Substitutions in a minibinder against a DUF596 protein

The target is a DUF596 domain-containing protein from Gammaproteobacteria.

Target sequence: MIDIDEIGSSVIKSAYGLSMGSIWQHISVECADVPDNDLLRKKIFFCILFKLLDEKRIKLANRGVLWSGSIEQQIEAIQLAWPGNPSHDENDDLDDYGMWFLAKAPCGVVWLLPDGNAIWT

Starting binder sequence: SMTPIEIVLDYIIRLTKRFLRVLEQIEESKDGEEKEELIELAEILFNAIKRNYPKYVELKEEEAKQ

Backbone model:
């Protein structure tokens, strides 16, 4: 049985301070044994993102500008931009989502540290 | 299952392989819009590698203290 909350907690720990692309890679490793896991990985990603935003451990930003609006509005904006037809990469070095997080995603993660500093990914 | 340090290293390796492939594409491309897009992509990949490497070093240092 797939425990999304357990996977999410593990990924939050292992990907602490890292970019969305790294978070996605950690999710992909946790889901490697599940066939046809695109929807599962997407669900875990948004669960993690919501939890981190709700707990005020991260903010979202684009090109150095922090996003505003409710958590739900920010999540919806990413969902609307989510790639609709990912394709197999012939070389399989990064999947189509991995390149999307690097090149086309509408925002990145800013980690808010307990000491008041921030990690801009 | 992989440890956090192994996952970060795996990501760096994947980014590096794609970066090298893009450099080969740049070498083979003709001047123009397509080449400029490849150069921009190479820069994105290089910056991603730079951001992930310190995390790998940090995790290795933490491992050594245990």
């Amino acid at each position: 049985m797939i425990d999304i909350d357990e996977i999410g907690s593990s990924v939050i720990k292992s990907a602490y301070g890292l970019s969305m692309g790294s978070i996605w890679q950690h999710i992909s490793v946790e889901c490697a044994d599940v066939p046809d896991n695109d929807l599962l990985r997407k669900k875990i990603f948004f669960c993690i993102l919501f939890k981190l935003l709700d707990e005020k451990r991260i903010k979202l930003a684009n090109r150095g500008v922090l996003w505003s609006g409710s958590i739900e509005q920010q999540i919806e904006a990413i969902q609307l931009a989510w790639p609709g037809n990912p394709s197999h990469d012939e070389n399989d070095d990064l999947d189509d989502y991995g390149m999307w997080f690097l090149a086309k995603a509408p925002c990145g993660v800013v980690w808010l540290l307990p000491d008041g500093n921030a990690i801009w990914t | 299952s992989m440890t956090p340090i192994e996952i970060v290293l795996d990501y760096i390796i994947r980014l590096t392989k794609r970066f090298l492939r893009v450099l080969e594409q740049i070498e083979e491309s003709k001047d123009g819009e397509e080449k400029e897009e490849l150069i921009e992509l190479a820069e994105i990949l290089f910056n991603a590698i730079k951001r992930n490497y310190p995390k790998y070093v940090e995790l290795k240092e933490e491992e050594a203290k245990q």

All structures and effects here come from comparing computed predictions, not from measurement.

The first mutant is Y11N+R14N+A48H. On the binder's first helix, Tyr11 rests against target Gly21, Ser22, Gln25 and Leu94, and Arg14 hydrogen-bonds to the backbone of target Asp93. On its second helix, Ala48 grazes target Leu102. This mutant's predicted engagement with the target fades sharply. No reliable bound arrangement emerges; lost aromatic packing may contribute, but the three effects cannot be separated.

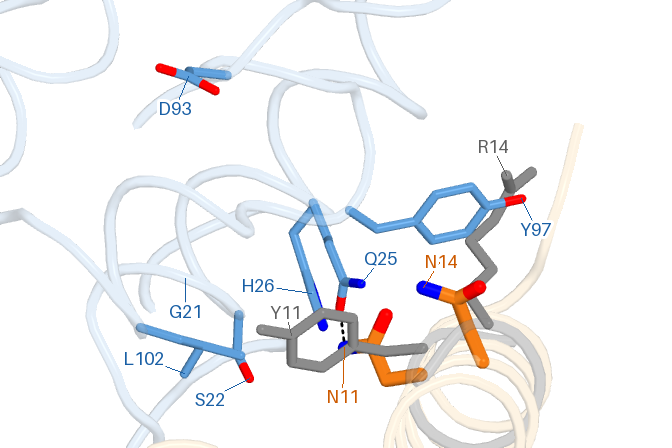
Y11N and R14N near target Ser22, Gln25 and Asp93, with old side chains gray, new ones orange and target residues blue. Dashes in these pictures mark polar contacts in a single prediction; the text counts only contacts that most of the models share.

K55L replaces a second-helix lysine that hydrogen-bonds to the backbone of target Tyr16 and leans on target Leu18. Swapping it in is expected to leave a much weaker binder, with no dependable placement on the target. Leucine could still offer hydrophobic contact, so the missing hydrogen-bond donor or positive charge may be what matters.

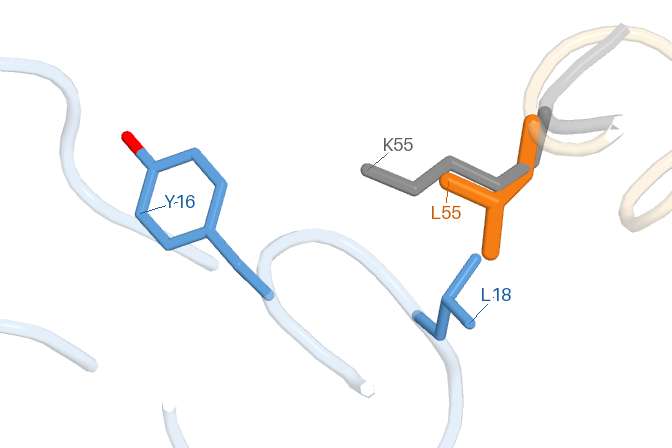
K55L, overlaid on the earlier design's pose, beside target Tyr16 and Leu18.

I44W changes a second-helix isoleucine that sits against target Leu102. With it, modelled binding comes out far weaker than for the incumbent. The new contacts are uncertain, but the bulky indole may not fit where isoleucine does.

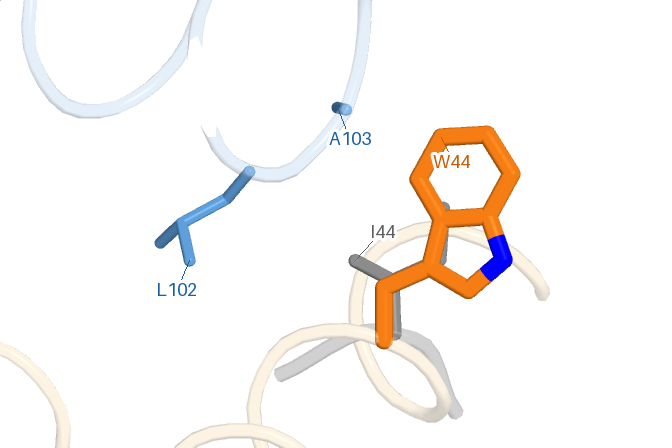
I44W beside target Leu102 and Ala103.

Y11D alters only the tyrosine lying across target Gly21, Ser22, Gln25 and Leu94. Predicted binding deteriorates versus the incumbent, and the binder finds no clear seat. Aspartate probably cannot cover the ring's footprint, and it brings negative charge toward an acidic target loop.

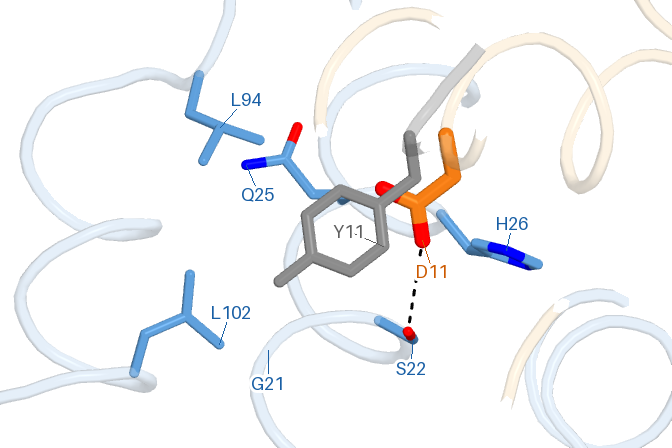
Y11D among target Gly21, Ser22, Gln25 and Leu94.

Y11K+K17L+R21S changes that tyrosine along with two more first-helix residues: Lys17, which brushes target Asp93, and Arg21, which forms a salt bridge with it and touches target Asn91. Adding these substitutions should make binding much weaker. The complex is poorly defined, plausibly because it loses both the ring and positive charges facing the acidic loop.

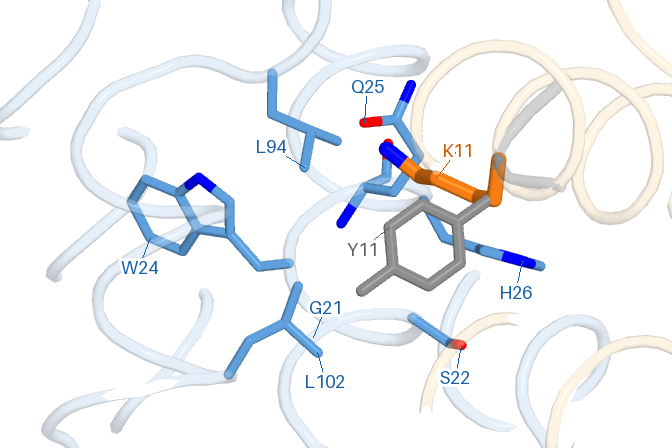
Y11K, overlaid on the earlier design's pose, near target Gly21, Ser22, Gln25 and Leu94.

In D10S+R21L+N52Y, binder Asp10 starts out skimming target Gln25, binder Arg21 pairs with target Asp93, and binder Asn52 hydrogen-bonds to target Ser22. What the trio does is greatly reduce predicted binding. There is no trustworthy pose to inspect, though leucine cannot keep a salt bridge and tyrosine may be too large for asparagine's place.

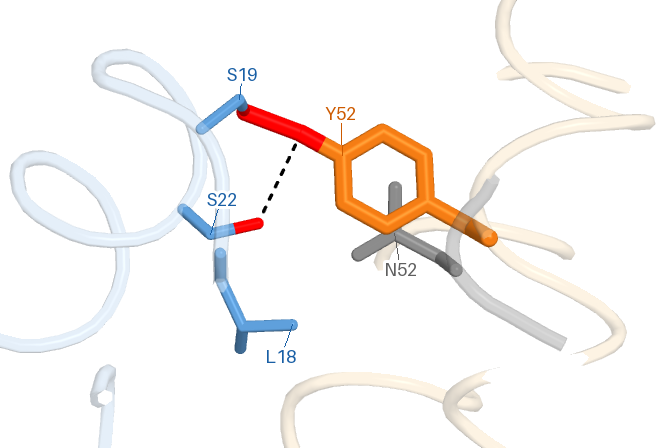
N52Y beside target Leu18, Ser19 and Ser22.

I7T+V8Y+K55L revisits the lysine at target Tyr16 and Leu18. It also changes binder Ile7, nestled against target His26 and Val29, and binder Val8, just within reach of that histidine. Predicted engagement falls steeply, leaving the geometry unresolved. K55L does similar damage alone, so this says little about the other two substitutions.

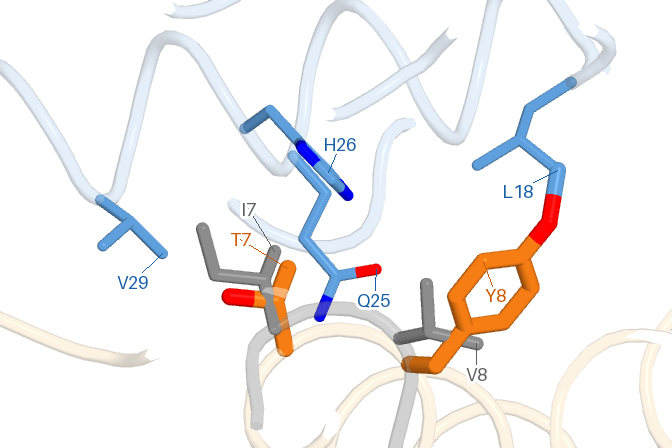
I7T and V8Y near target Leu18, Gln25, His26 and Val29.

P4N+Y11N+L15R runs along the binder's first helix, where Pro4 meets target Ser14, Tyr11 covers the patch around target Ser22, and Leu15 lightly contacts target Leu94 and Leu102. The swap is predicted to leave a weaker binder. No convincing complex forms, perhaps because polar side chains replace packing surfaces.

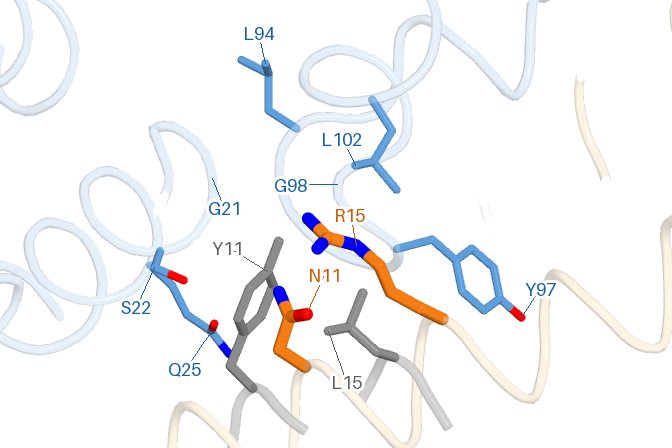
Y11N and L15R near target Ser22, Gln25, Leu94 and Leu102.

I12V+L41N+E63D changes second-helix Leu41, which lies against target Met99, together with binder Ile12 and Glu63, neither in regular contact with the target. Computed binding comes out stronger than for the incumbent, and all three substitutions are carried forward. Binder Asn41 still touches target Met99, and binder Ile44 now also reaches target Ala103. The helix may settle more snugly, although no single substitution can take the credit.

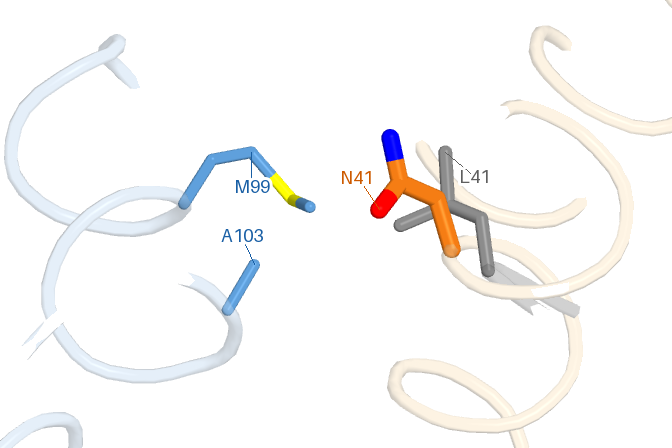
L41N beside target Met99 and Ala103.

R18Y+R51A+K55G removes three positive charges from the binder. In the new incumbent, first-helix Arg18 forms a salt bridge with target Asp93, hydrogen-bonds to the backbone of target Leu94, and lies along target Leu94 and Met99. Binder Arg51 grazes target Leu102 and Thr121, while binder Lys55 rests on target Leu18. Predicted binding worsens. Binder Tyr18 keeps the packing but loses the polar bonds, positions 51 and 55 disengage, and binder Leu15 closes on target Leu94. That added packing apparently does not repay the losses.

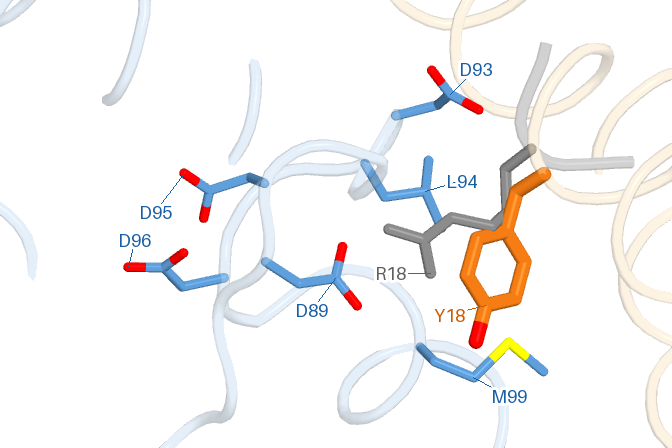
R18Y near target Asp93, Leu94 and Met99.

K50Q changes a second-helix lysine with no lasting target contact. Engagement is predicted to fade. Gln50 makes no lasting contact either, but the binder shifts: its Arg14 and Lys17 come off target Asp93, and its Arg18 loses the backbone bond to target Leu94 while meeting target Tyr97. Binder Asn41 gains a hydrogen bond to target Asn91, but binder Glu37 approaches the like-charged target Asp89. The harm seems indirect, arising from a looser hold on the acidic loop.

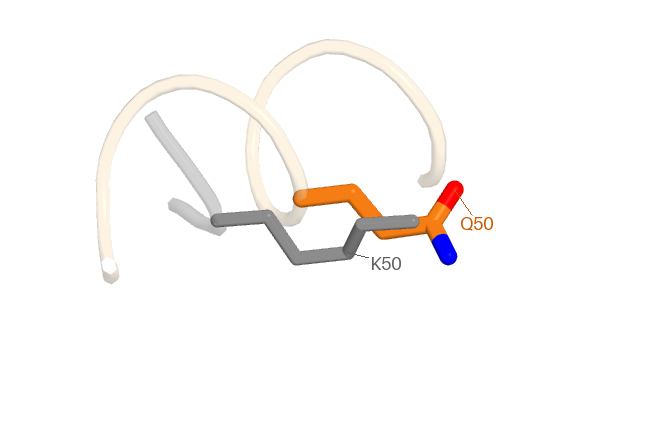
K50Q, with no target residue close enough to draw.

L45A shortens a second-helix leucine that presses on target Met99. Swapping it in should leave a far weaker binder. Ala45 no longer reaches the target, and binder Arg18 loses its bond to the backbone of target Leu94. The leucine probably both fills space and steadies the neighbouring polar contacts.

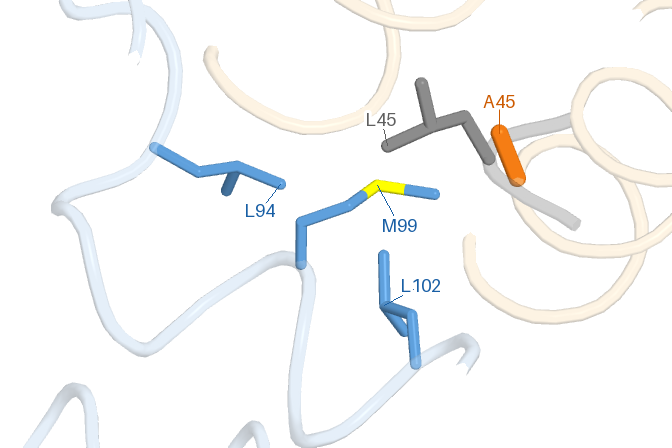
L45A near target Leu94, Met99 and Leu102.

P4S+R18N+A48I replaces the binder's proline at target Ser14, its arginine at target Asp93, Leu94 and Met99, and its alanine bordering target Leu102. Modelled binding comes out far weaker than for the incumbent, with no reliable docking. Asparagine lacks arginine's reach and charge, and isoleucine may crowd the interface; either could contribute.

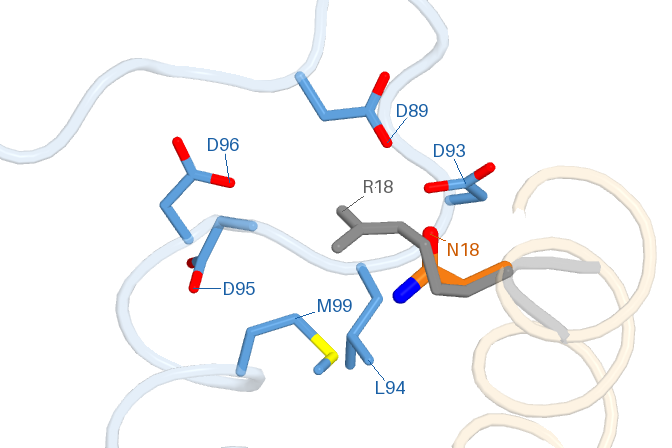
R18N, overlaid on the earlier design's pose, near target Asp93, Leu94 and Met99.

V8Y+D10H+R14K alters the binder's first helix, where Val8 skims target Leu18 and His26, Asp10 hydrogen-bonds to target Gln25, and Arg14 leans on target Asp93. Predicted binding deteriorates severely, and the binder's position becomes uncertain. Extra bulk at position 8, a lost aspartate bond or lysine's different tip could each be responsible.

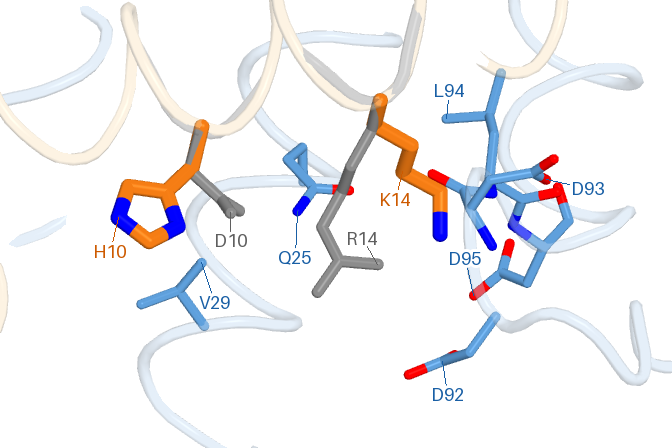
R14K and D10H, overlaid on the earlier design's pose, near target Gln25, Asp92 and Asp93.

P54A replaces a second-helix proline that has no consistent contact with the target. Adding it should make binding tighter, and this mutant becomes the incumbent. Ala54 also stays clear, so contacts do not explain the gain. Alanine suits a helix better than proline does and may steady the stretch carrying binder Asn52 and Lys55.

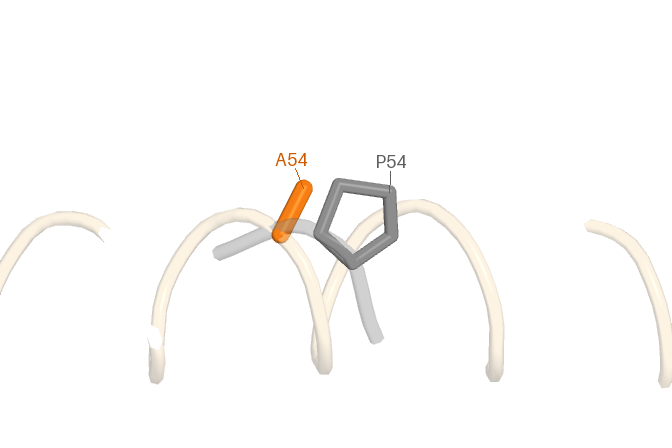
P54A, with no target residue near enough to show.

D10S, now on its own, changes the binder aspartate that hydrogen-bonds to target Gln25. Its effect is to reduce predicted binding sharply. Ser10 only brushes that glutamine. Binder Arg14 and Arg21 lose salt bridges to target Asp92 and Asp89, respectively, and binder Arg18 loses its backbone bond to target Leu94. Serine may be too short to keep a bond that helps align the whole helix.

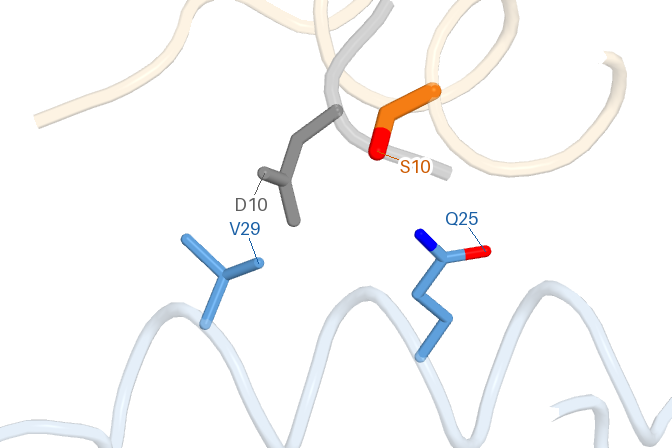
D10S beside target Gln25 and Val29.

E34K+R51K+V57K puts lysines at three second-helix positions, none steadily touching the target in the incumbent. Predicted engagement intensifies greatly, and all three are kept. Binder Lys51 grazes target Leu18 and Thr121, and the backbone of binder Ile7 gains a hydrogen bond to target Gln25. Binder Arg18 gains packing against target Met99 but loses its salt bridge with target Asp93. A more positive binder may suit this acidic site, though the individual contributions are unknown.

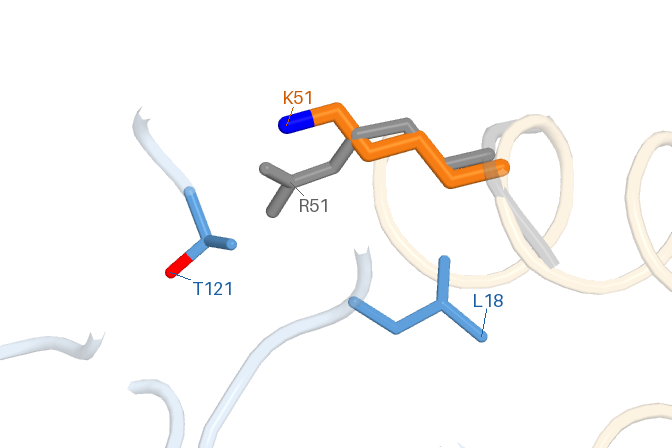
R51K beside target Leu18 and Thr121.

The best design overall is therefore I12V+E34K+L41N+R51K+P54A+V57K+E63D, predicted to bind far better than the start and with a confidently modelled interface.

Final binder sequence: SMTPIEIVLDYVIRLTKRFLRVLEQIEESKDGEKKEELIENAEILFNAIKKNYAKYKELKEEDAKQ

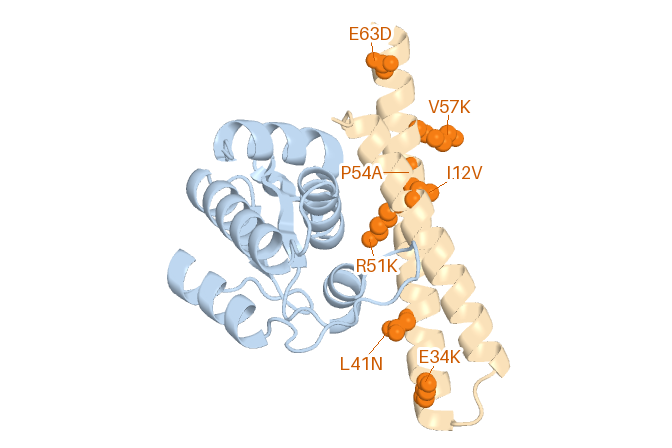
The final complex, with the target pale blue, the binder pale orange and side chains that differ from the start as orange spheres.

The predictions favor a first helix that lays Tyr11 over target Gly21, Ser22, Gln25 and Leu94, with Asp10 hydrogen-bonding to target Gln25 and Ile7 against target His26 and Val29. Long, positive side chains should face the acidic loop. In the final model, binder Arg14 pairs with target Asp92, binder Arg18 with target Asp96, and binder Arg21 with target Asp89 and Asp93, and the first two also bond to the loop's backbone.

On the second helix, the predictions favor medium-sized aliphatic residues, with Ile44 at target Leu102 and Ala103 and Leu45 at target Met99. Binder Asn52 supplies a hydrogen bond to target Ser22, and binder Lys55 one to the backbone of target Tyr16. Position 41 accepts asparagine.

The models argue against aspartate at binder position 11, serine at 10, tryptophan at 44, alanine at 45 and leucine at 55. Replacing the first-helix arginines also fares poorly, though it is tested only in combinations. Predicted gains come from mutants that mostly alter the periphery, removing a helical proline or adding positive charge, while K50Q shows that even a residue away from the target can disturb the modelled interface.